Student: The surface this nanobody covers is made of helices, loops and a little strand, on holo-[acyl-carrier-protein] synthase from Eubacteriales.

The target sequence is: MYPGVDVIEIERVEQAFKRQPKLVERLFTERECKALKGKAVQSYAARFAGKEAILKTLGSELPGLSWHDIEILTNPSGEPIVYLSSRAMAKVSVRGGSQVRVSLSHNRTQAMAFAILT

The starting nanobody is: EVQLVESGGGVVQPGGSLRLSCAASGFSVRDNDMYWYRQAAGIERELIASIFPLDITAYVDSVKGRFTISRDNSENTMYLQMNSLRAEDTGLYYCAKLKPPTTSLWVDASEIDYWGQGTLVTVSS

Computed backbone of the complex, before any changes:
Amino acid sequence: MYPGVDVIEIERVEQAFKRQPKLVERLFTERECKALKGKAVQSYAARFAGKEAILKTLGSELPGLSWHDIEILTNPSGEPIVYLSSRAMAKVSVRGGSQVRVSLSHNRTQAMAFAILT
Amino acid sequence: EVQLVESGGGVVQPGGSLRLSCAASGFSVRDNDMYWYRQAAGIERELIASIFPLDITAYVDSVKGRFTISRDNSENTMYLQMNSLRAEDTGLYYCAKLKPPTTSLWVDASEIDYWGQGTLVTVSS
Repeated sequence: MYPGVDVIEIERVEQAFKRQPKLVERLFTERECKALKGKAVQSYAARFAGKEAILKTLGSELPGLSWHDIEILTNPSGEPIVYLSSRAMAKVSVRGGSQVRVSLSHNRTQAMAFAILT
Repeated sequence: EVQLVESGGGVVQPGGSLRLSCAASGFSVRDNDMYWYRQAAGIERELIASIFPLDITAYVDSVKGRFTISRDNSENTMYLQMNSLRAEDTGLYYCAKLKPPTTSLWVDASEIDYWGQGTLVTVSS
């Protein structure tokens, strides 16, 4: 098992999106953007913290990954579900695992995520 | 005009530390992907660390846990803190930037649009 955790300040995310409106599409897939449309910035921040936490579970290899290789969506009950590209899944397999799970949370000022590669 | 100027290289013993700086002009380090590469003699430049918007960082395995990439937005400067240096870390260190943004966490050296002049790091006993 390999854990990953990330915490990010929601205001930093908000200001980054204001400075660079296209950053959202850069970080999130089309499906994620559709699911986040109309949501508060806290939801965007939590998803981004989730992507970073997941990256930490995959190790440190830079070659071959993009932000879109990691996708966090929700099932009808609101649970976060991680979808990994074949490139990202290959890194899971190298570390002896078969899946990654994530939990997302936020308060007024911070968003955080825990991920675990199993 | 985009310019990148590295500094902070020098000679250090194994186990030592150095901090490299990359002073940037013509763009904001806060809003751009930036990269550190190194080049040993006779070898292609290799990516060693990346920093992305929102201060997301990534490292190759050979430097993970020893090197830390960071930036100071008020000085418009990127840094590479190098600890526990080894002889294999000897080389010319470059900061780098792409012109268009990318979704990739990894960028091959042939894709880089802007390079600094490099700063030499020598680790020898």

How do we compare its mutants?

Tutor: Each is compared with the parent, the best design so far. All structures and outcomes here are computed predictions, with no experimental test behind them. Numbering runs sequentially along each chain, not by an antibody scheme.

Student: In the binder's CDR1, D31 forms a salt bridge with target R19 and both leans on and hydrogen-bonds to Q20, while D33 pairs with target R26. What do D31→G and D33→I do together?

Tutor: Computed binding goes down sharply, and no reliable pose emerges. Removing two acids that face arginines probably costs charge complementarity, though their shares cannot be separated.

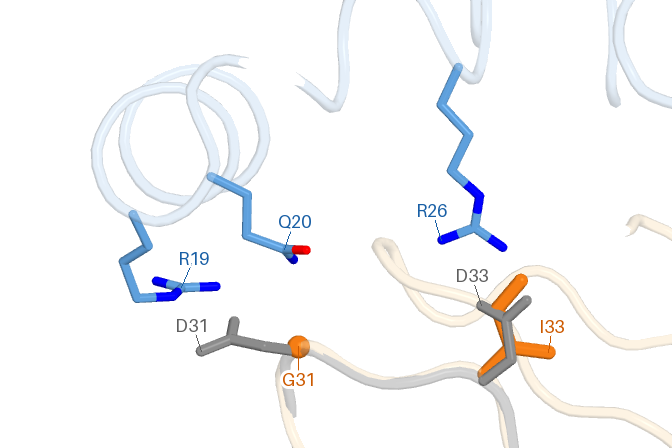
D31→G and D33→I overlaid on the parent's pose near target R19, Q20 and R26, with old side chains gray, new ones orange and target residues blue. Dashes in these pictures mark polar contacts in a single prediction; a bond that most other predictions lack is treated as absent in the text.

Student: In CDR3, T103 rests against target R26 and shares a backbone hydrogen bond with W67, and S104 grazes target L65 and S66. What about T103→L with S104→N?

Tutor: That mutant scores far below the parent, and its placement is uncertain. Either substitution might disturb the backbone pairing.

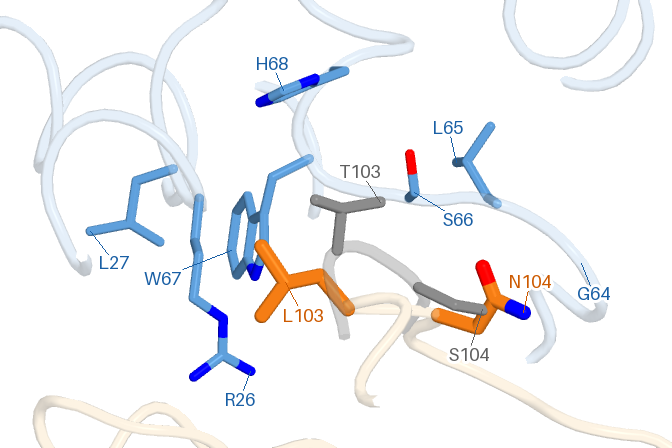
T103→L and S104→N near target R26, L65, S66 and W67.

Student: S50 in CDR2 only brushes target L62. Does S50→T matter?

Tutor: Computed binding is essentially unchanged, so the parent stays. T50 makes no lasting target contact, which may explain why the extra methyl is neutral.

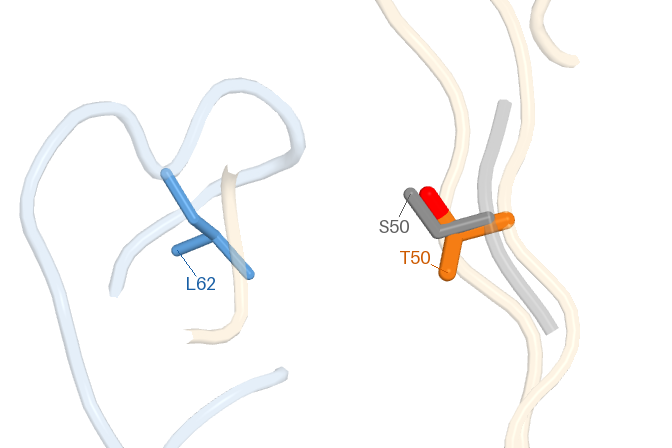
S50→T beside target L62.

Student: Binder R30 lies against target R19 despite their like charges, and P101 in CDR3 meets target R26. What if R30→W and P101→W accompany S50→I?

Tutor: The combination is computed to be unfavorable, with no dependable pose. Added bulk may outweigh any relief from charge repulsion, but no single substitution can be blamed.

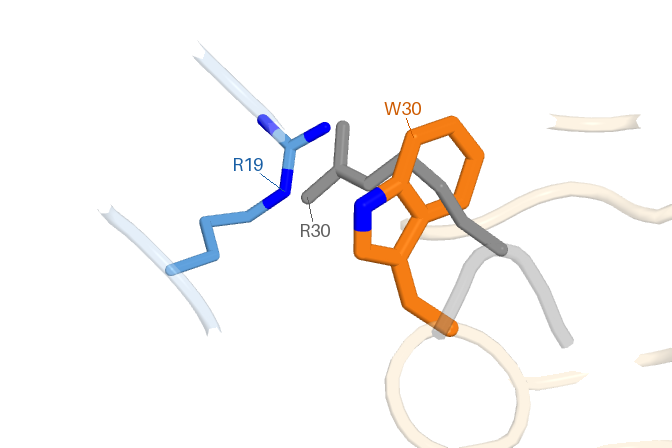
R30→W beside target R19.

Student: W106 in CDR3 covers target L62 and P63. How does W106→L fare with P101→E, at the proline touching target R26?

Tutor: It scores far below the parent. The pose is unresolved, so there is no evidence that the glutamate reaches the arginine. Losing proline's rigidity or tryptophan's broad surface could be responsible.

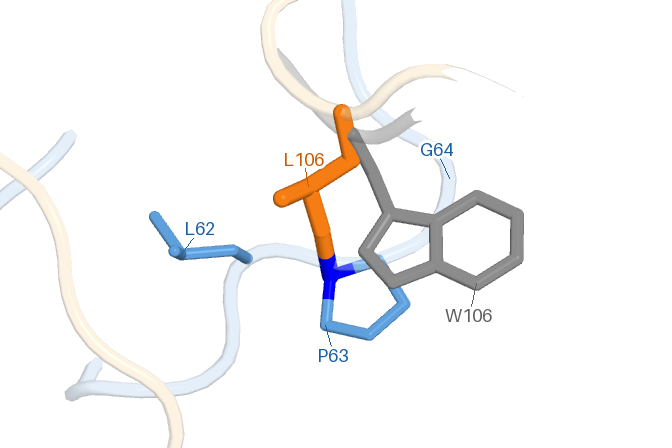
W106→L near target L62, P63 and G64.

Student: And R30→K with T103→H, at the positions touching target R19 and R26, respectively?

Tutor: Computed binding goes down steeply, leaving no clear binding mode. Lysine keeps the charge, so a poorly fitting histidine ring is a plausible cause, though it is not isolated.

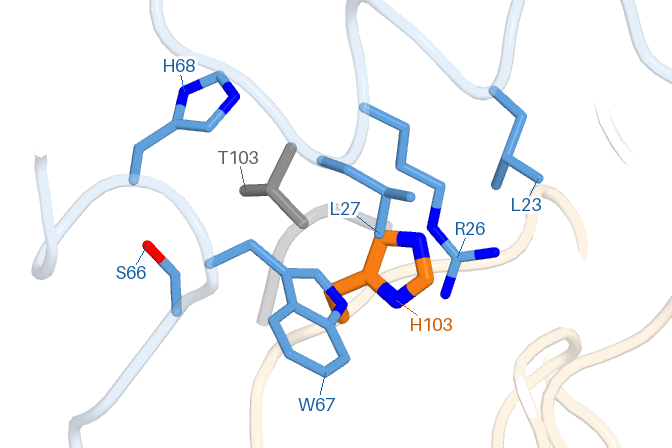
T103→H overlaid on the parent's pose near target R26, W67 and H68.

Student: What does D33→P alone do, where the aspartate pairs with target R26?

Tutor: It is computed to be strongly unfavorable, and the nanobody cannot be placed reliably. Proline cannot form that salt bridge and also restricts the backbone, so both effects may contribute.

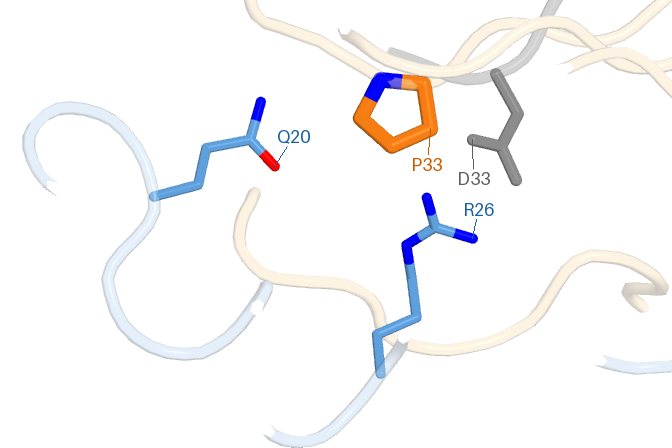
D33→P near target Q20 and R26.

Student: Y59 in CDR2 skims target S60 and L62. Suppose Y59→N comes with W106→I, at the tryptophan over target L62 and P63?

Tutor: The mutant scores about level with the parent and is not kept. N59 hydrogen-bonds to target E61, and I106 touches target L62 and G64. Binder A58 and K64 also gain contact with target E61, but binder L54 loses its backbone hydrogen bond to target R12. Gains and losses seem to cancel.

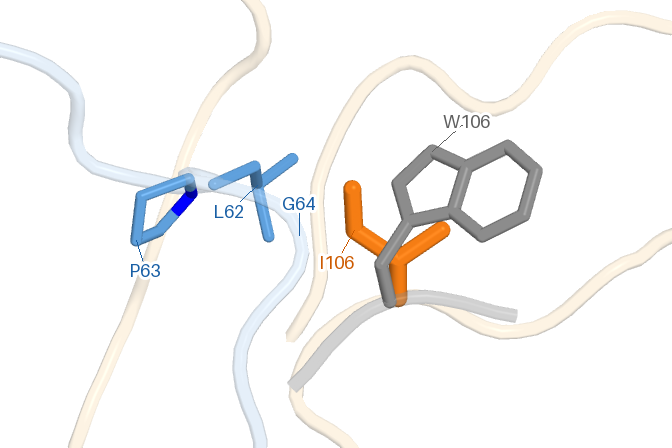
W106→I near target L62, P63 and G64.

Student: I56 in CDR2 sits against target F48, E52 and W67. What happens with I56→A?

Tutor: Computed binding goes up, and this mutant becomes the parent. A56 keeps only the contact with target W67, so added packing is not the explanation. Perhaps isoleucine crowds this spot or shields the charged target E52 from water.

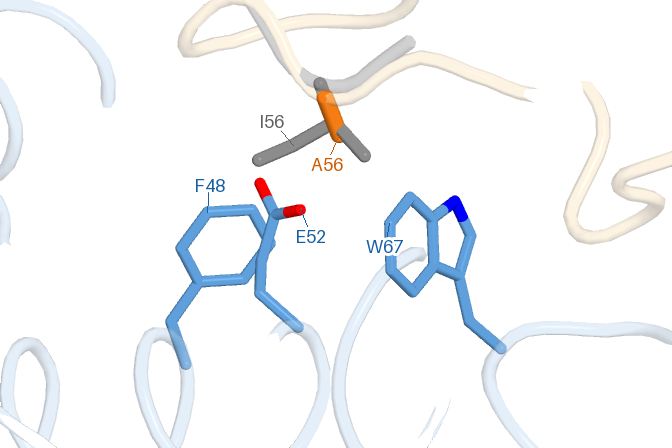
I56→A near target F48, E52 and W67.

Student: L54 in CDR2 nestles among target I8, R12, V13, A16 and F48. What about L54→I with D31→E, at the aspartate paired with target R19?

Tutor: The pair scores far below the new parent. E31 still contacts target Q20 but loses the salt bridge, I54 loses target R12, and binder A56 shifts from target W67 to F48. Both substitutions preserve chemical class, which suggests that length or branching matters here.

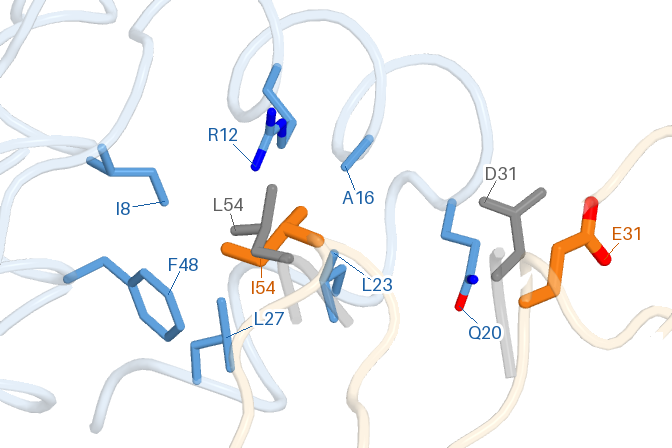
L54→I and D31→E near target I8, R12, A16, Q20 and F48.

Student: In this parent, binder W106 rests on target P63. How does W106→F compare?

Tutor: Computed binding goes down a long way, with no trustworthy pose. An aromatic ring alone seems insufficient. Size is no simple explanation either, since isoleucine is tolerated alongside Y59→N in the earlier parent.

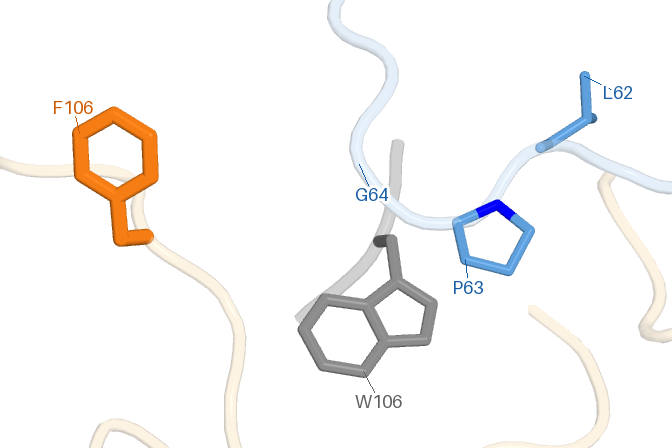
W106→F overlaid on the parent's pose near target L62, P63 and G64.

Student: What if D33→W replaces the binder's salt-bridge partner for target R26?

Tutor: That is computed to be highly unfavorable, and the arrangement is uncertain. Tryptophan can stack on arginine, but every mutant replacing D33 falls far, suggesting a need for the small acid.

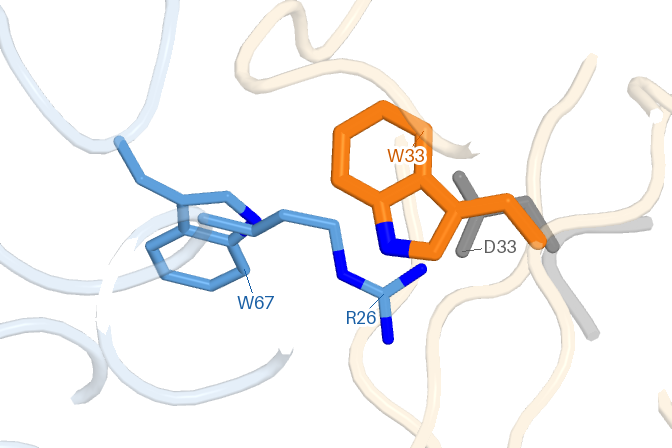
D33→W near target R26 and W67.

Student: Binder A56 touches target W67, and S104 lightly meets target L65 and S66. What do A56→V and S104→W give?

Tutor: A mutant that scores far below the parent and has no settled pose. Valine might restore crowding, but the starting design docks with the larger isoleucine there, so the tryptophan is the likelier suspect.

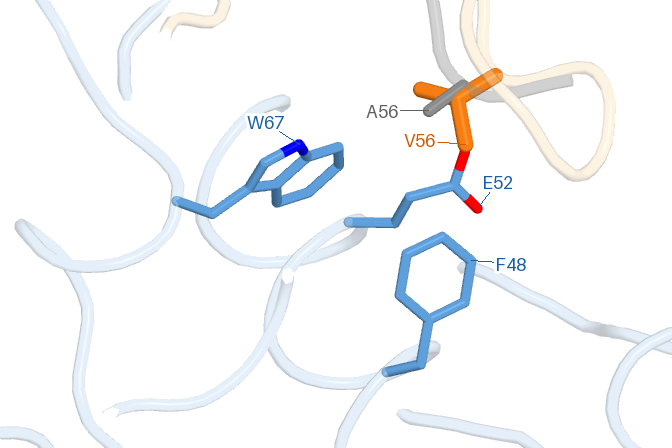
A56→V near target F48, E52 and W67.

Student: Binder D31 pairs with target R19, P53 lies on target L23 and R26, and T103 now contacts target R26, S66, W67 and H68. What about D31→S, P53→S and T103→R?

Tutor: Computed binding goes down heavily, and the new contacts cannot be read reliably. Removing an acid and adding a base near target arginines could be costly, as could loosening CDR2.

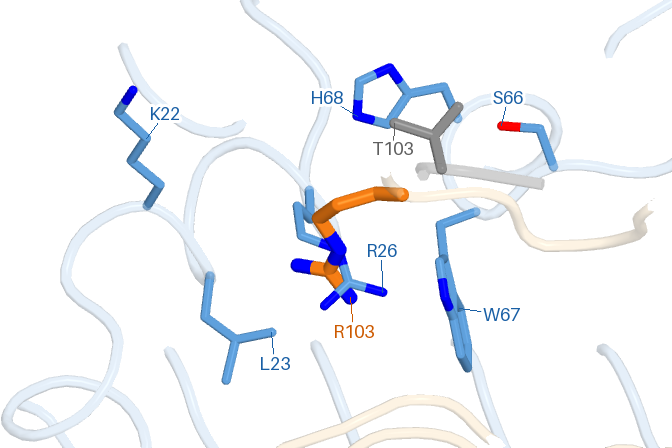
T103→R overlaid on the parent's pose near target R26, S66, W67 and H68.

Student: Binder F52 touches target W67, and D55 pairs with target R12. Binder L105 fits among target L55, L65, S66 and W67, bonding backbone to backbone with L65. How do F52→L, D55→L and L105→D fare?

Tutor: Together they are computed to be very unfavorable, without a well-defined complex. Putting aspartate into a largely hydrophobic patch is a likely cost, though the lost salt bridge may contribute.

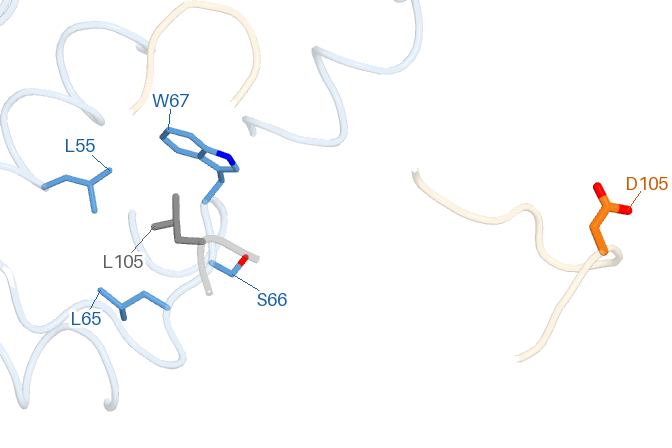
L105→D overlaid on the parent's pose near target L55, L65, S66 and W67.

Student: Suppose F52→L, at the ring against target W67, comes instead with P100→K, at a CDR3 proline lacking stable target contact?

Tutor: This mutant scores above the parent, and both substitutions carry forward. L52 still touches target W67, while K100 has no persistent partner. Binder P53 gains target L27 and W67, and binder L54 loses target A16. The smaller leucine may let CDR2 settle differently, but the lysine could also act indirectly.

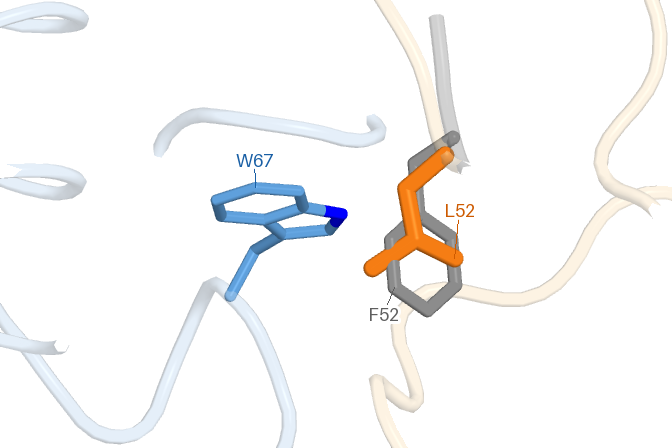
F52→L beside target W67.

Student: Binder P101 meets target R26, S104 grazes target L65 and S66, and L105 occupies the patch around target L55, L65 and W67. What about P101→N, S104→G and L105→K?

Tutor: Computed binding goes down sharply. N101 and G104 keep similar contacts. K105 gains a salt bridge to target E52 but loses target L65 and S66, including the backbone hydrogen bond, and binder P53 loses target L27 and W67. The new charge pair apparently cannot repay the lost fit, and a more flexible loop may add to the cost.

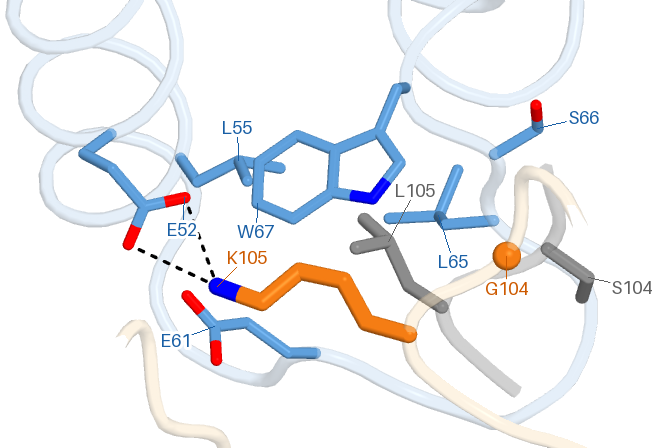
L105→K and S104→G near target E52, L55, L65 and W67.

Student: Binder S28 in CDR1 has no consistent target contact, A58 in CDR2 just reaches target L62, and T103 lies against target R26 and H68. What do S28→T, A58→K and T103→Q do?

Tutor: They are computed to be favorable, and all three are kept. K58 forms a salt bridge with target E52 and lies along L62. Q103 retains threonine's contacts, including the backbone bond to target W67, while T28 stays unengaged and binder A56 loses target W67. Lysine plausibly helps by reaching the acid with binder L105 still in place, but its effect is not isolated.

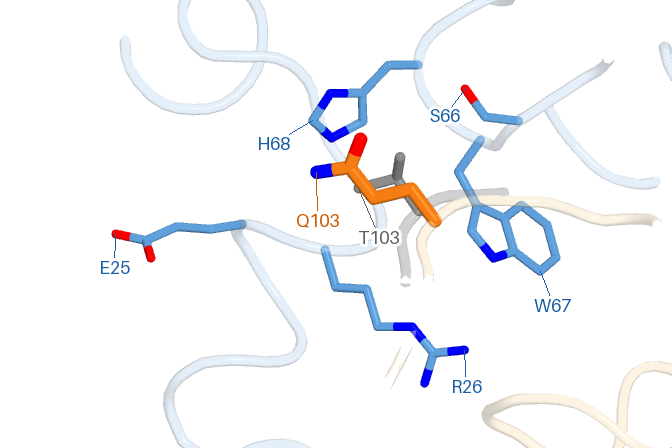
T103→Q near target E25, R26, S66, W67 and H68.

Student: Which design is best overall?

Tutor: That mutant, which carries S28→T, F52→L, I56→A, A58→K, P100→K and T103→Q. It scores far above the start, and its interface is predicted with confidence.

Its sequence is: EVQLVESGGGVVQPGGSLRLSCAASGFTVRDNDMYWYRQAAGIERELIASILPLDATKYVDSVKGRFTISRDNSENTMYLQMNSLRAEDTGLYYCAKLKKPTQSLWVDASEIDYWGQGTLVTVSS

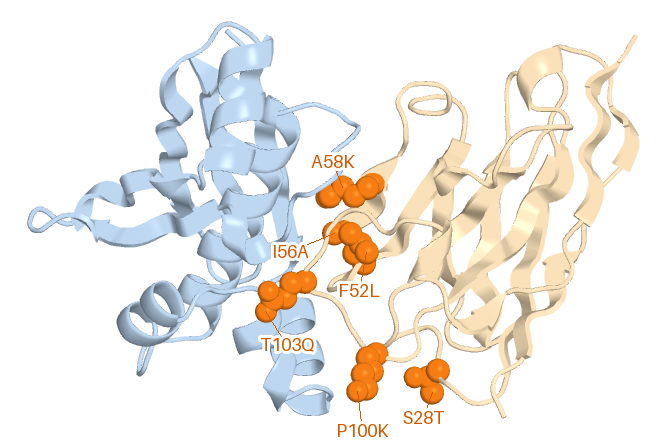
The whole final complex, with the target pale blue, the binder pale orange and side chains that differ from the start as orange spheres.

Student: So what does this target want from a binder?

Tutor: In CDR1, the predictions favor aspartates at 31 and 33, facing target R19 and R26. In CDR2, they favor a small side chain at 56, with P53 against target L23 and L27, and L54 among target I8, V13 and F48. Leucine at 52 beside target W67 and lysine at 58 opposite target E52 also fit, though each is supported only in combination.

In CDR3, they favor backbone pairing from 103 and 105 to target W67 and L65, with threonine or glutamine at 103, leucine at 105 and tryptophan at 106 over target L62 and P63.

They argue against replacing the CDR1 aspartates, putting phenylalanine at 106 and, less directly, adding bulk at 104 or charge at 105. Even conservative substitutions can lower computed binding, and a new salt bridge appears worthwhile only when the hydrophobic fit and backbone pairing around it survive.